The target is a DUF1642 domain-containing protein.

Target sequence: MDDVRILKGWTKEERKELEEAKDTENLGDFLHAITEYRYKVTHYQYVWDKYDAAKTQDQFSIIQDIVDFYTDKAKFPEPKKYYVHFIKGDEYSYLNINSEGGAELGTKFGFGHWKTKFTRDEVVAIDPRLVVFMEEVKDDE

Starting nanobody sequence: QLQLVESGGGLVQAGGSMRLSCAASRNIDDYMVGWHRQAPGKQRELVAKIVFVFTFYADSVKGRFTISRDNTKNTVYLQMNSLKVEDTAVYYCAAILLFTDESYWGQGTQVTVSS

The two are predicted to dock like this:
């Protein structure tokens, strides 16, 4: 089944807390922790604040998002991916990285174990100068 | 305007080695630099290219040829090992300004591999 819903409207800090909670807390304990109106929970403060600040109808949506995340029926959006393309019009001028960190130039298709799609952080980790050559991967690629 | 001057060609026996040099008239950090070759009666073909530390080699030379650069001398090298008669060609240095298709070419240097 590839009907996994994409969660929206979660900040980086809220997302980090929900991801941590799924790894360390059962769903019921987490829901109790972030919905307790009279007593703040200091460990999951960003999600608690999100819930507390929301209108009642939006609170239901927040709870549904949490349930769907815990049950793998929803996930957070993946970060944007980029090609690294050195020469406009040269289809053999894309950076290709293999699983052992070896680098070659080639096409954007990345046949076999060659990786051609990178997050911005991955590009910077290879060489910060590569950022100027980033070309967005289109959504249908 | 970028000027490129090849050197290092000549006659060599099969199985031998030779190093070509491509001297640029200015800094080449923003260029992809490569070697092409053209044998008599054949189309010019890419041999190797380099940008920063990333390289590409034609299948016919992979494992035998090595492209490298010395940024302090604005020079790109092609180390050719295990030379074959079919490597005989005029070798051209070419540079393409990154993010564009502006290209510059040298005059070429002859490499002749005898059996």

Every structure and outcome here comes from computed predictions, with no affinity measured.

The first mutant changes the binder's aspartate 101 to lysine, in CDR3 (numbering runs sequentially along each chain). Taken alone, it is predicted to bind about as tightly as the starting design. Asp101 only grazes the target's Lys88, while the longer lysine lies against Gly89 and Asp90 and hydrogen bonds to the Gly89 backbone. The added contacts bring no clear gain, so the starting design remains the parent, the best design so far and the base for the next change.

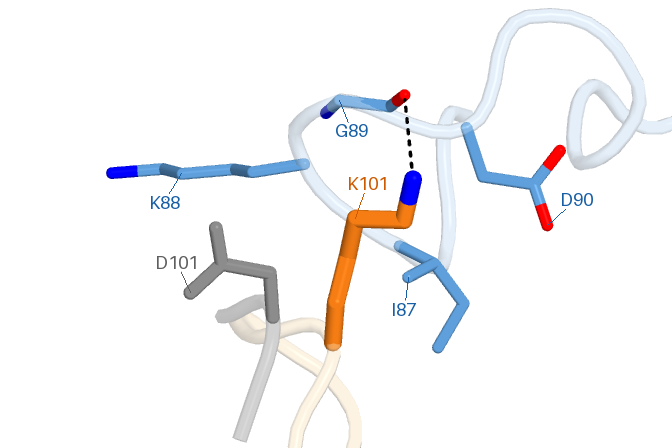
Aspartate 101 to lysine, with the old side chain in gray, the new one in orange, and target residues Ile87, Lys88, Gly89 and Asp90 in blue. Dashes in these pictures mark polar contacts in a single prediction; a bond that most other predictions lack is treated as absent in the text.

Changing phenylalanine 54 to methionine, in CDR2, gives a worse predicted binder than the parent. Phe54 sits in a broad hydrophobic patch formed by the target's Phe86, Leu95, Ala103, Leu105, Ile126 and Leu130. The mutant has no reliably modelled complex, but a thin, flexible methionine plausibly fills this space less well than a flat ring.

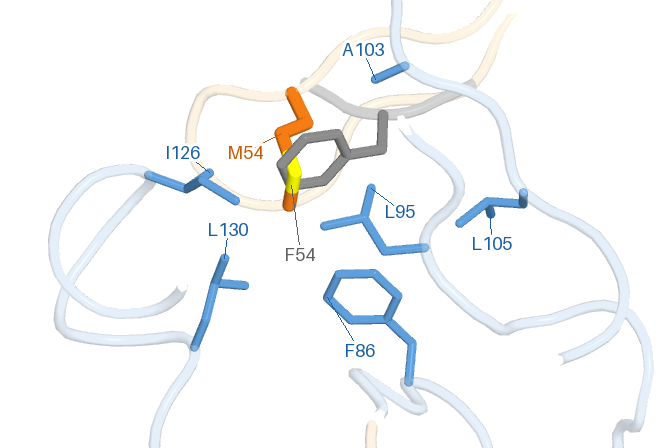
Phenylalanine 54 to methionine, among the target's Phe86, Leu95, Ala103, Leu105, Ile126 and Leu130.

Once leucine 98 is changed to lysine in CDR3, affinity is expected to be lower. Leu98 rests against the target's Phe86, Ile87 and Phe133. Where the lysine would go is uncertain, though none of these nonpolar side chains could pair with its charge or replace the water it would shed.

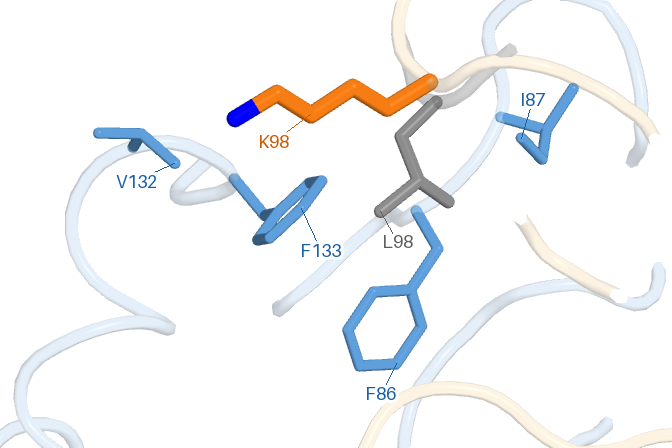
Leucine 98 to lysine, beside the target's Phe86, Ile87, Val132 and Phe133.

Switching lysine 49 to arginine, in CDR2, keeps the binder's predicted affinity. Lys49 forms a salt bridge with the target's Asp90, hydrogen bonds to the backbone of Tyr92 and leans on Leu105. Arginine loses the hydrogen bond but preserves the salt bridge and the Leu105 contact, which suggests that either long, positive side chain can serve. A tie leaves the parent in place.

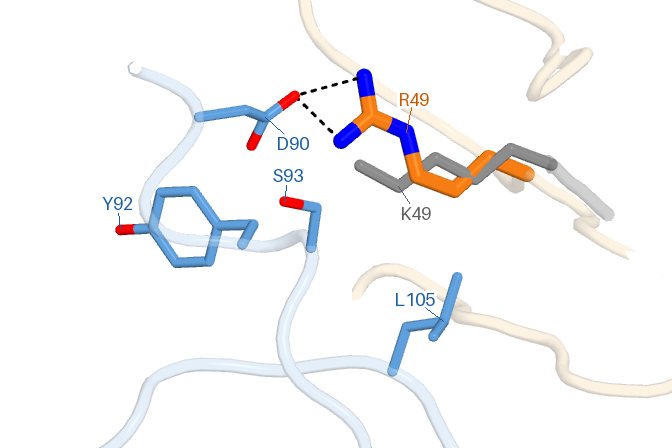
Lysine 49 to arginine, with the target's Asp90, Tyr92, Ser93 and Leu105.

On its own, valine 51 to tryptophan is predicted to loosen binding. This small CDR2 residue tucks against the target's Phe86 and Leu105. Tryptophan is also hydrophobic but much larger, so crowding is a reasonable guess, although there is no dependable structure of the mutant to show it.

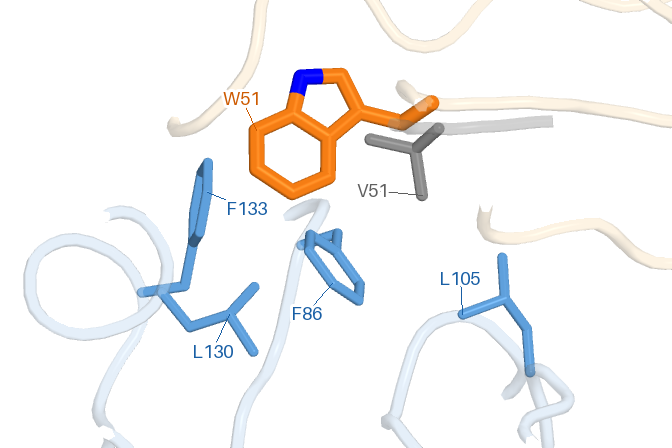
Valine 51 to tryptophan, near the target's Phe86, Leu105, Leu130 and Phe133.

Next door in CDR2, phenylalanine 52 to glutamate makes a far worse binder than the parent in the prediction. Phe52 touches the target's Phe86 and the helical residues Arg129, Leu130 and Phe133. Glutamate could in principle pair with that arginine, but the mutant cannot be placed with confidence. Losing the ring and bringing a charge to a mostly oily surface probably outweighs any such attraction.

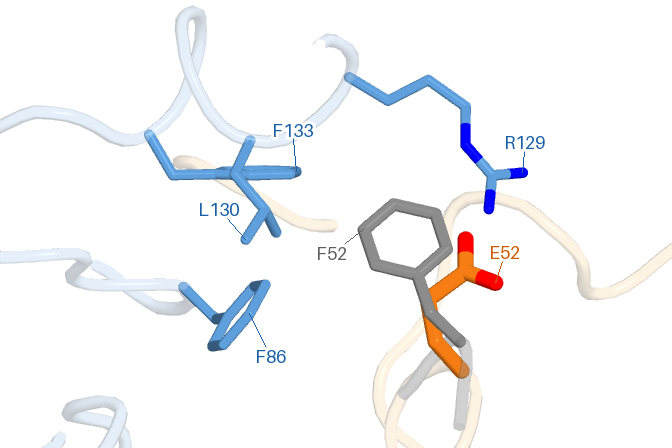
Phenylalanine 52 to glutamate, with the target's Phe86, Arg129, Leu130 and Phe133.

With phenylalanine 56 changed to isoleucine, also in CDR2, computed affinity is far lower. Phe56 lies against the target's Leu105, a modest contact that hardly explains so large a drop, and the mutant yields no trustworthy bound structure. One possibility is that isoleucine, which branches right beside the backbone, has the wrong shape for this spot.

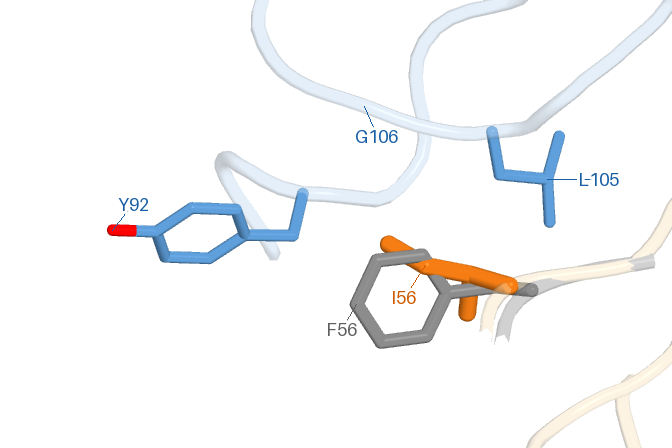
Phenylalanine 56 to isoleucine, beside the target's Tyr92, Leu105 and Gly106.

Changing lysine 49 to tyrosine lowers the binder's predicted affinity. The tyrosine's contacts are unresolved, but a neutral ring cannot reproduce the salt bridge from Lys49 to the target's Asp90. That missing charge is a likely cause, given that arginine is tolerated.

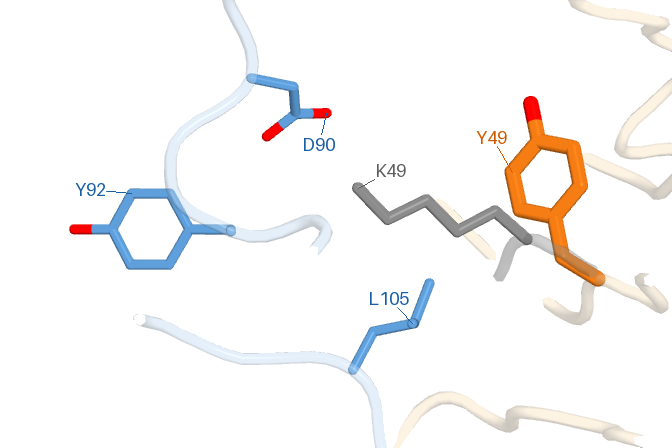
Lysine 49 to tyrosine, with the target's Asp90, Tyr92 and Leu105.

By itself, phenylalanine 54 to glutamate is expected to make binding far weaker than the parent's. No convincing complex emerges, but the change puts a carboxylate where a ring met the target's hydrophobic patch around Phe86, Leu95 and Leu105. Methionine at least keeps the position nonpolar, which may be why it costs less.

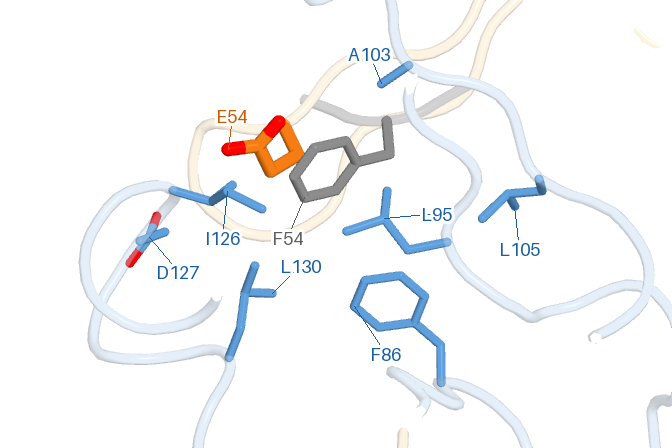
Phenylalanine 54 to glutamate, among target residues including Phe86, Leu95, Leu105, Ile126 and Leu130.

The lysine 49 to isoleucine mutant is modelled as a far worse binder than the parent. Its placement is uncertain, but an isoleucine side chain can supply neither the salt bridge to the target's Asp90 nor the hydrogen bond to the Tyr92 backbone. It also lacks the reach and polar tip of tyrosine, perhaps explaining the steeper fall.

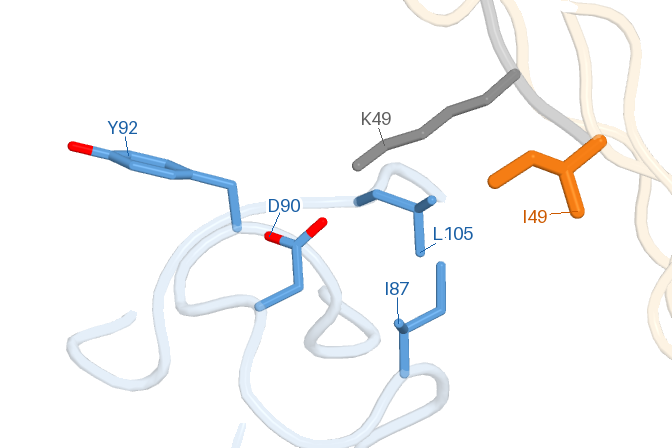
Lysine 49 to isoleucine, near the target's Ile87, Asp90, Tyr92 and Leu105.

Once valine 51 is changed to tyrosine, predicted affinity is lower. As with tryptophan, a large aromatic replaces a compact contact with the target's Phe86 and Leu105, and the binding geometry becomes unclear. Together the two results suggest that room here is limited.

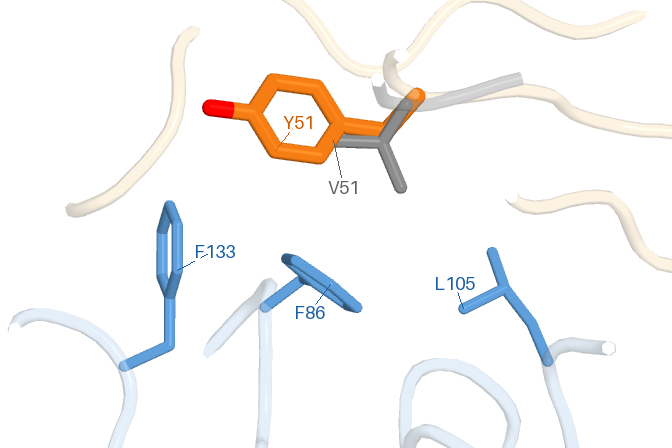
Valine 51 to tyrosine, beside the target's Phe86, Leu105 and Phe133.

Changing phenylalanine 52 to tyrosine raises the binder's predicted affinity. The new ring meets the same target residues as the old one: Phe86, Arg129, Leu130 and Phe133. The contacts therefore don't explain the gain, although a hydroxyl may suit the polar edge near Arg129 while the ring keeps the nonpolar surface that glutamate lacks. This mutant becomes the parent, and Tyr52 is carried forward.

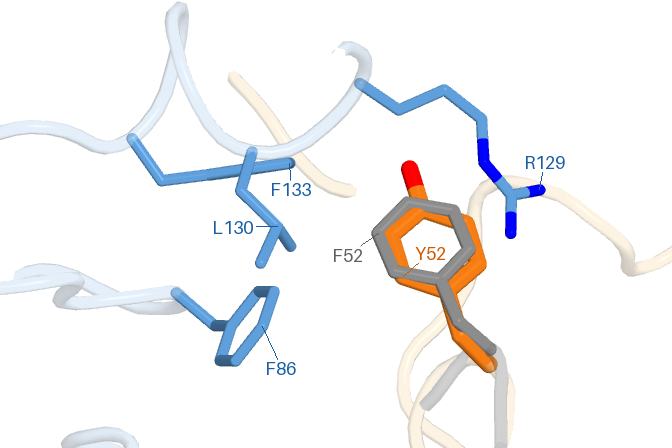
Phenylalanine 52 to tyrosine, with the target's Phe86, Arg129, Leu130 and Phe133.

As a single change to this parent, aspartate 101 to glutamine is predicted to tighten binding. Here Asp101 only brushes the target's Ile87, whereas glutamine settles against Ile87 and Lys88 and hydrogen bonds to the Lys88 backbone. Elsewhere, the binder's Phe99 loses contact with the target's Val132. Since lysine brought no gain in the earlier parent, the benefit may owe more to glutamine's particular fit than to removing a negative charge. Gln101 joins Tyr52 in the new parent.

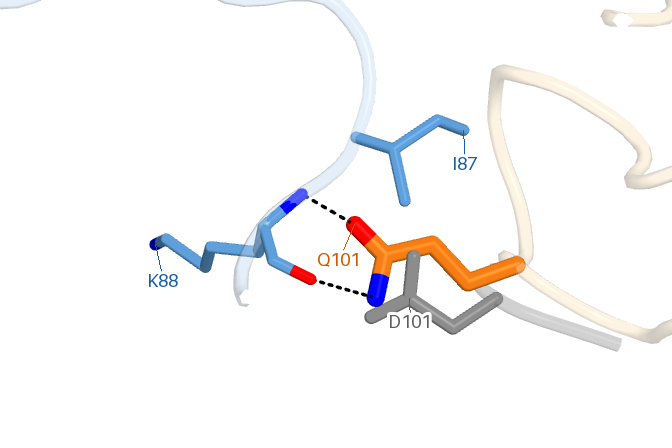
Aspartate 101 to glutamine, beside the target's Ile87 and Lys88.

In CDR1, aspartate 29 to glutamate gives about as good a predicted binder as the parent. Asp29 has no consistent partner on the target, while glutamate, one carbon longer, reaches Arg129 and forms a salt bridge. Charge pairs on a surface often gain little over their interactions with water, which may be the case here. The change is not kept.

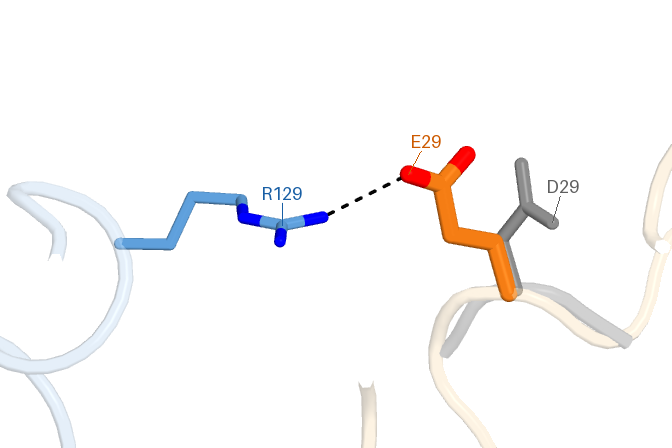
Aspartate 29 to glutamate, with the target's Arg129.

With phenylalanine 56 changed to leucine, expected affinity is essentially unchanged. Leucine touches the target's Tyr92 and Leu105, just as Phe56 does in this parent, although the binder's Gln101 loses its hydrogen bond to the target's Lys88. A ring thus seems dispensable. Leucine branches farther from the backbone than isoleucine, which could explain their different outcomes, but the two are tested in different parents. Phe56 stays.

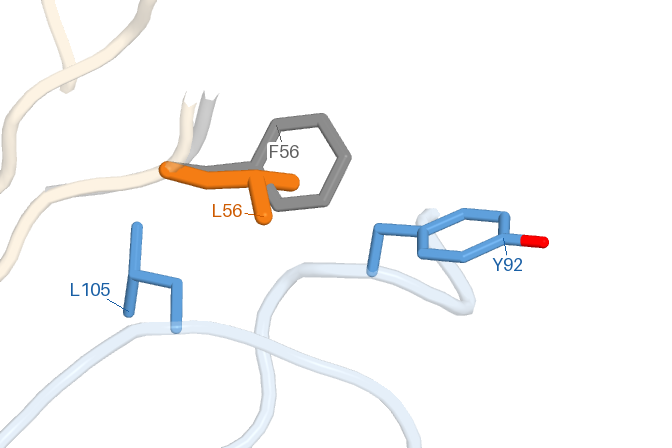
Phenylalanine 56 to leucine, beside the target's Tyr92 and Leu105.

Shortening leucine 98 to valine preserves the binder's predicted affinity. Both side chains reach the target's Ile87 and Phe133. Elsewhere, the binder's Tyr52 loses touch with the target's Arg129 and Leu130, and the binder's Gln101 gives up its hydrogen bond, at no apparent net cost. Set against the lysine result, this suggests that being nonpolar matters more than exact size at position 98. The parent keeps its leucine.

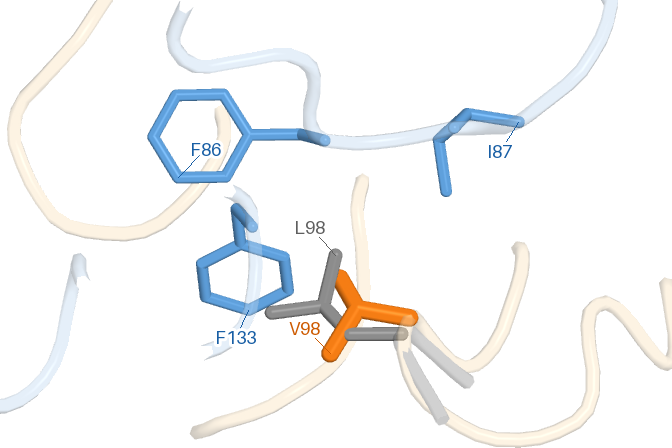
Leucine 98 to valine, near the target's Phe86, Ile87 and Phe133.

Taken alone, methionine 32 to tryptophan in CDR1 is predicted to weaken binding greatly. Met32 contacts the target's Ile87, and tryptophan adds Phe86 and Leu105. However, the binder's Leu98 and Gln101 lose their packing against the target's Ile87 and Lys88, respectively. The bulky ring may be gaining its own contacts by pushing CDR3 out of position.

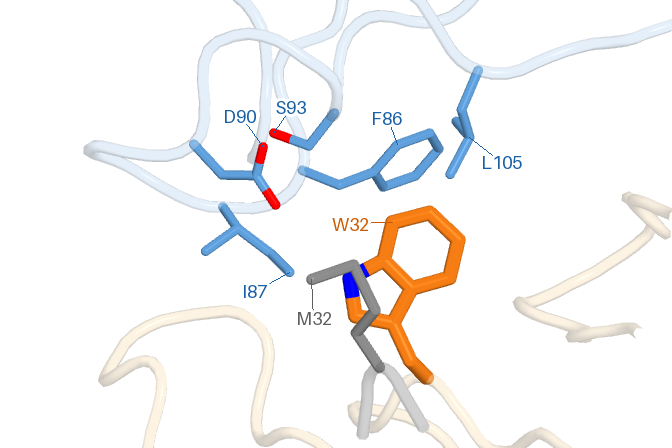
Methionine 32 to tryptophan, among the target's Phe86, Ile87, Asp90, Ser93 and Leu105.

The isoleucine 96 to valine mutant, in CDR3, is computed to be about as good a binder as the parent. Both residues sit against the target's Ile87, so the extra carbon of isoleucine appears to contribute little. The parent is retained.

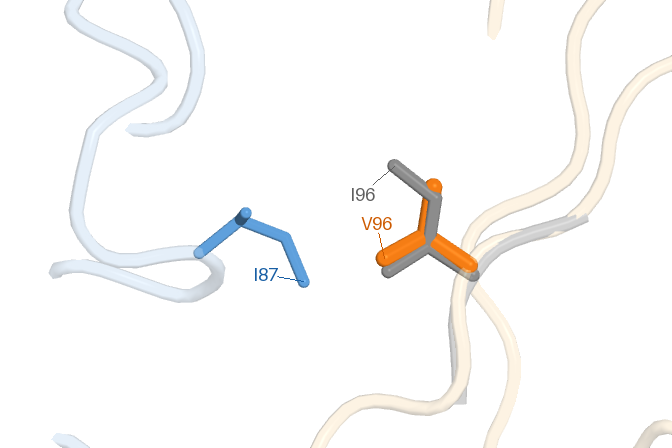
Isoleucine 96 to valine, beside the target's Ile87.

The best design overall carries two changes, phenylalanine 52 to tyrosine and aspartate 101 to glutamine. It is predicted to bind far better than the starting nanobody, with moderate confidence in the modelled interface.

Final sequence: QLQLVESGGGLVQAGGSMRLSCAASRNIDDYMVGWHRQAPGKQRELVAKIVYVFTFYADSVKGRFTISRDNTKNTVYLQMNSLKVEDTAVYYCAAILLFTQESYWGQGTQVTVSS

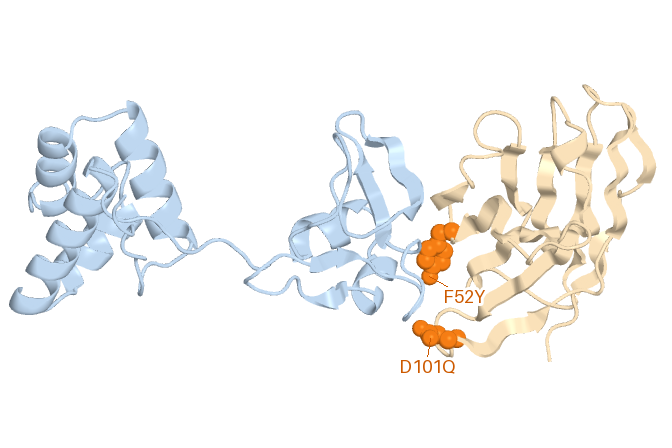
The final complex, with the target in pale blue, the binder in pale orange, and the changed side chains Tyr52 and Gln101 as orange spheres.

Against this target, the predictions favor a binder that covers the hydrophobic surface around Phe86, Ile87, Leu105, Leu130 and Phe133 with well-fitted side chains. The binder's CDR2 does much of the work, with a small valine at 51, tyrosine at 52, phenylalanine at 54, and phenylalanine or leucine at 56, while its Thr55 makes a backbone hydrogen bond to the target's Leu105. Met32 in CDR1 and Phe99 in CDR3 extend the coverage, along with aliphatic residues at 96 and 98, either of which can be valine.

The favored polar contacts are a lysine or arginine at binder position 49, paired with the target's Asp90, and a glutamine at 101 that reaches the backbone of the target's Lys88. The predictions argue against glutamate at 52 or 54, lysine at 98, methionine at 54, isoleucine at 56, large aromatics at 32 or 51, and giving up the positive charge at 49.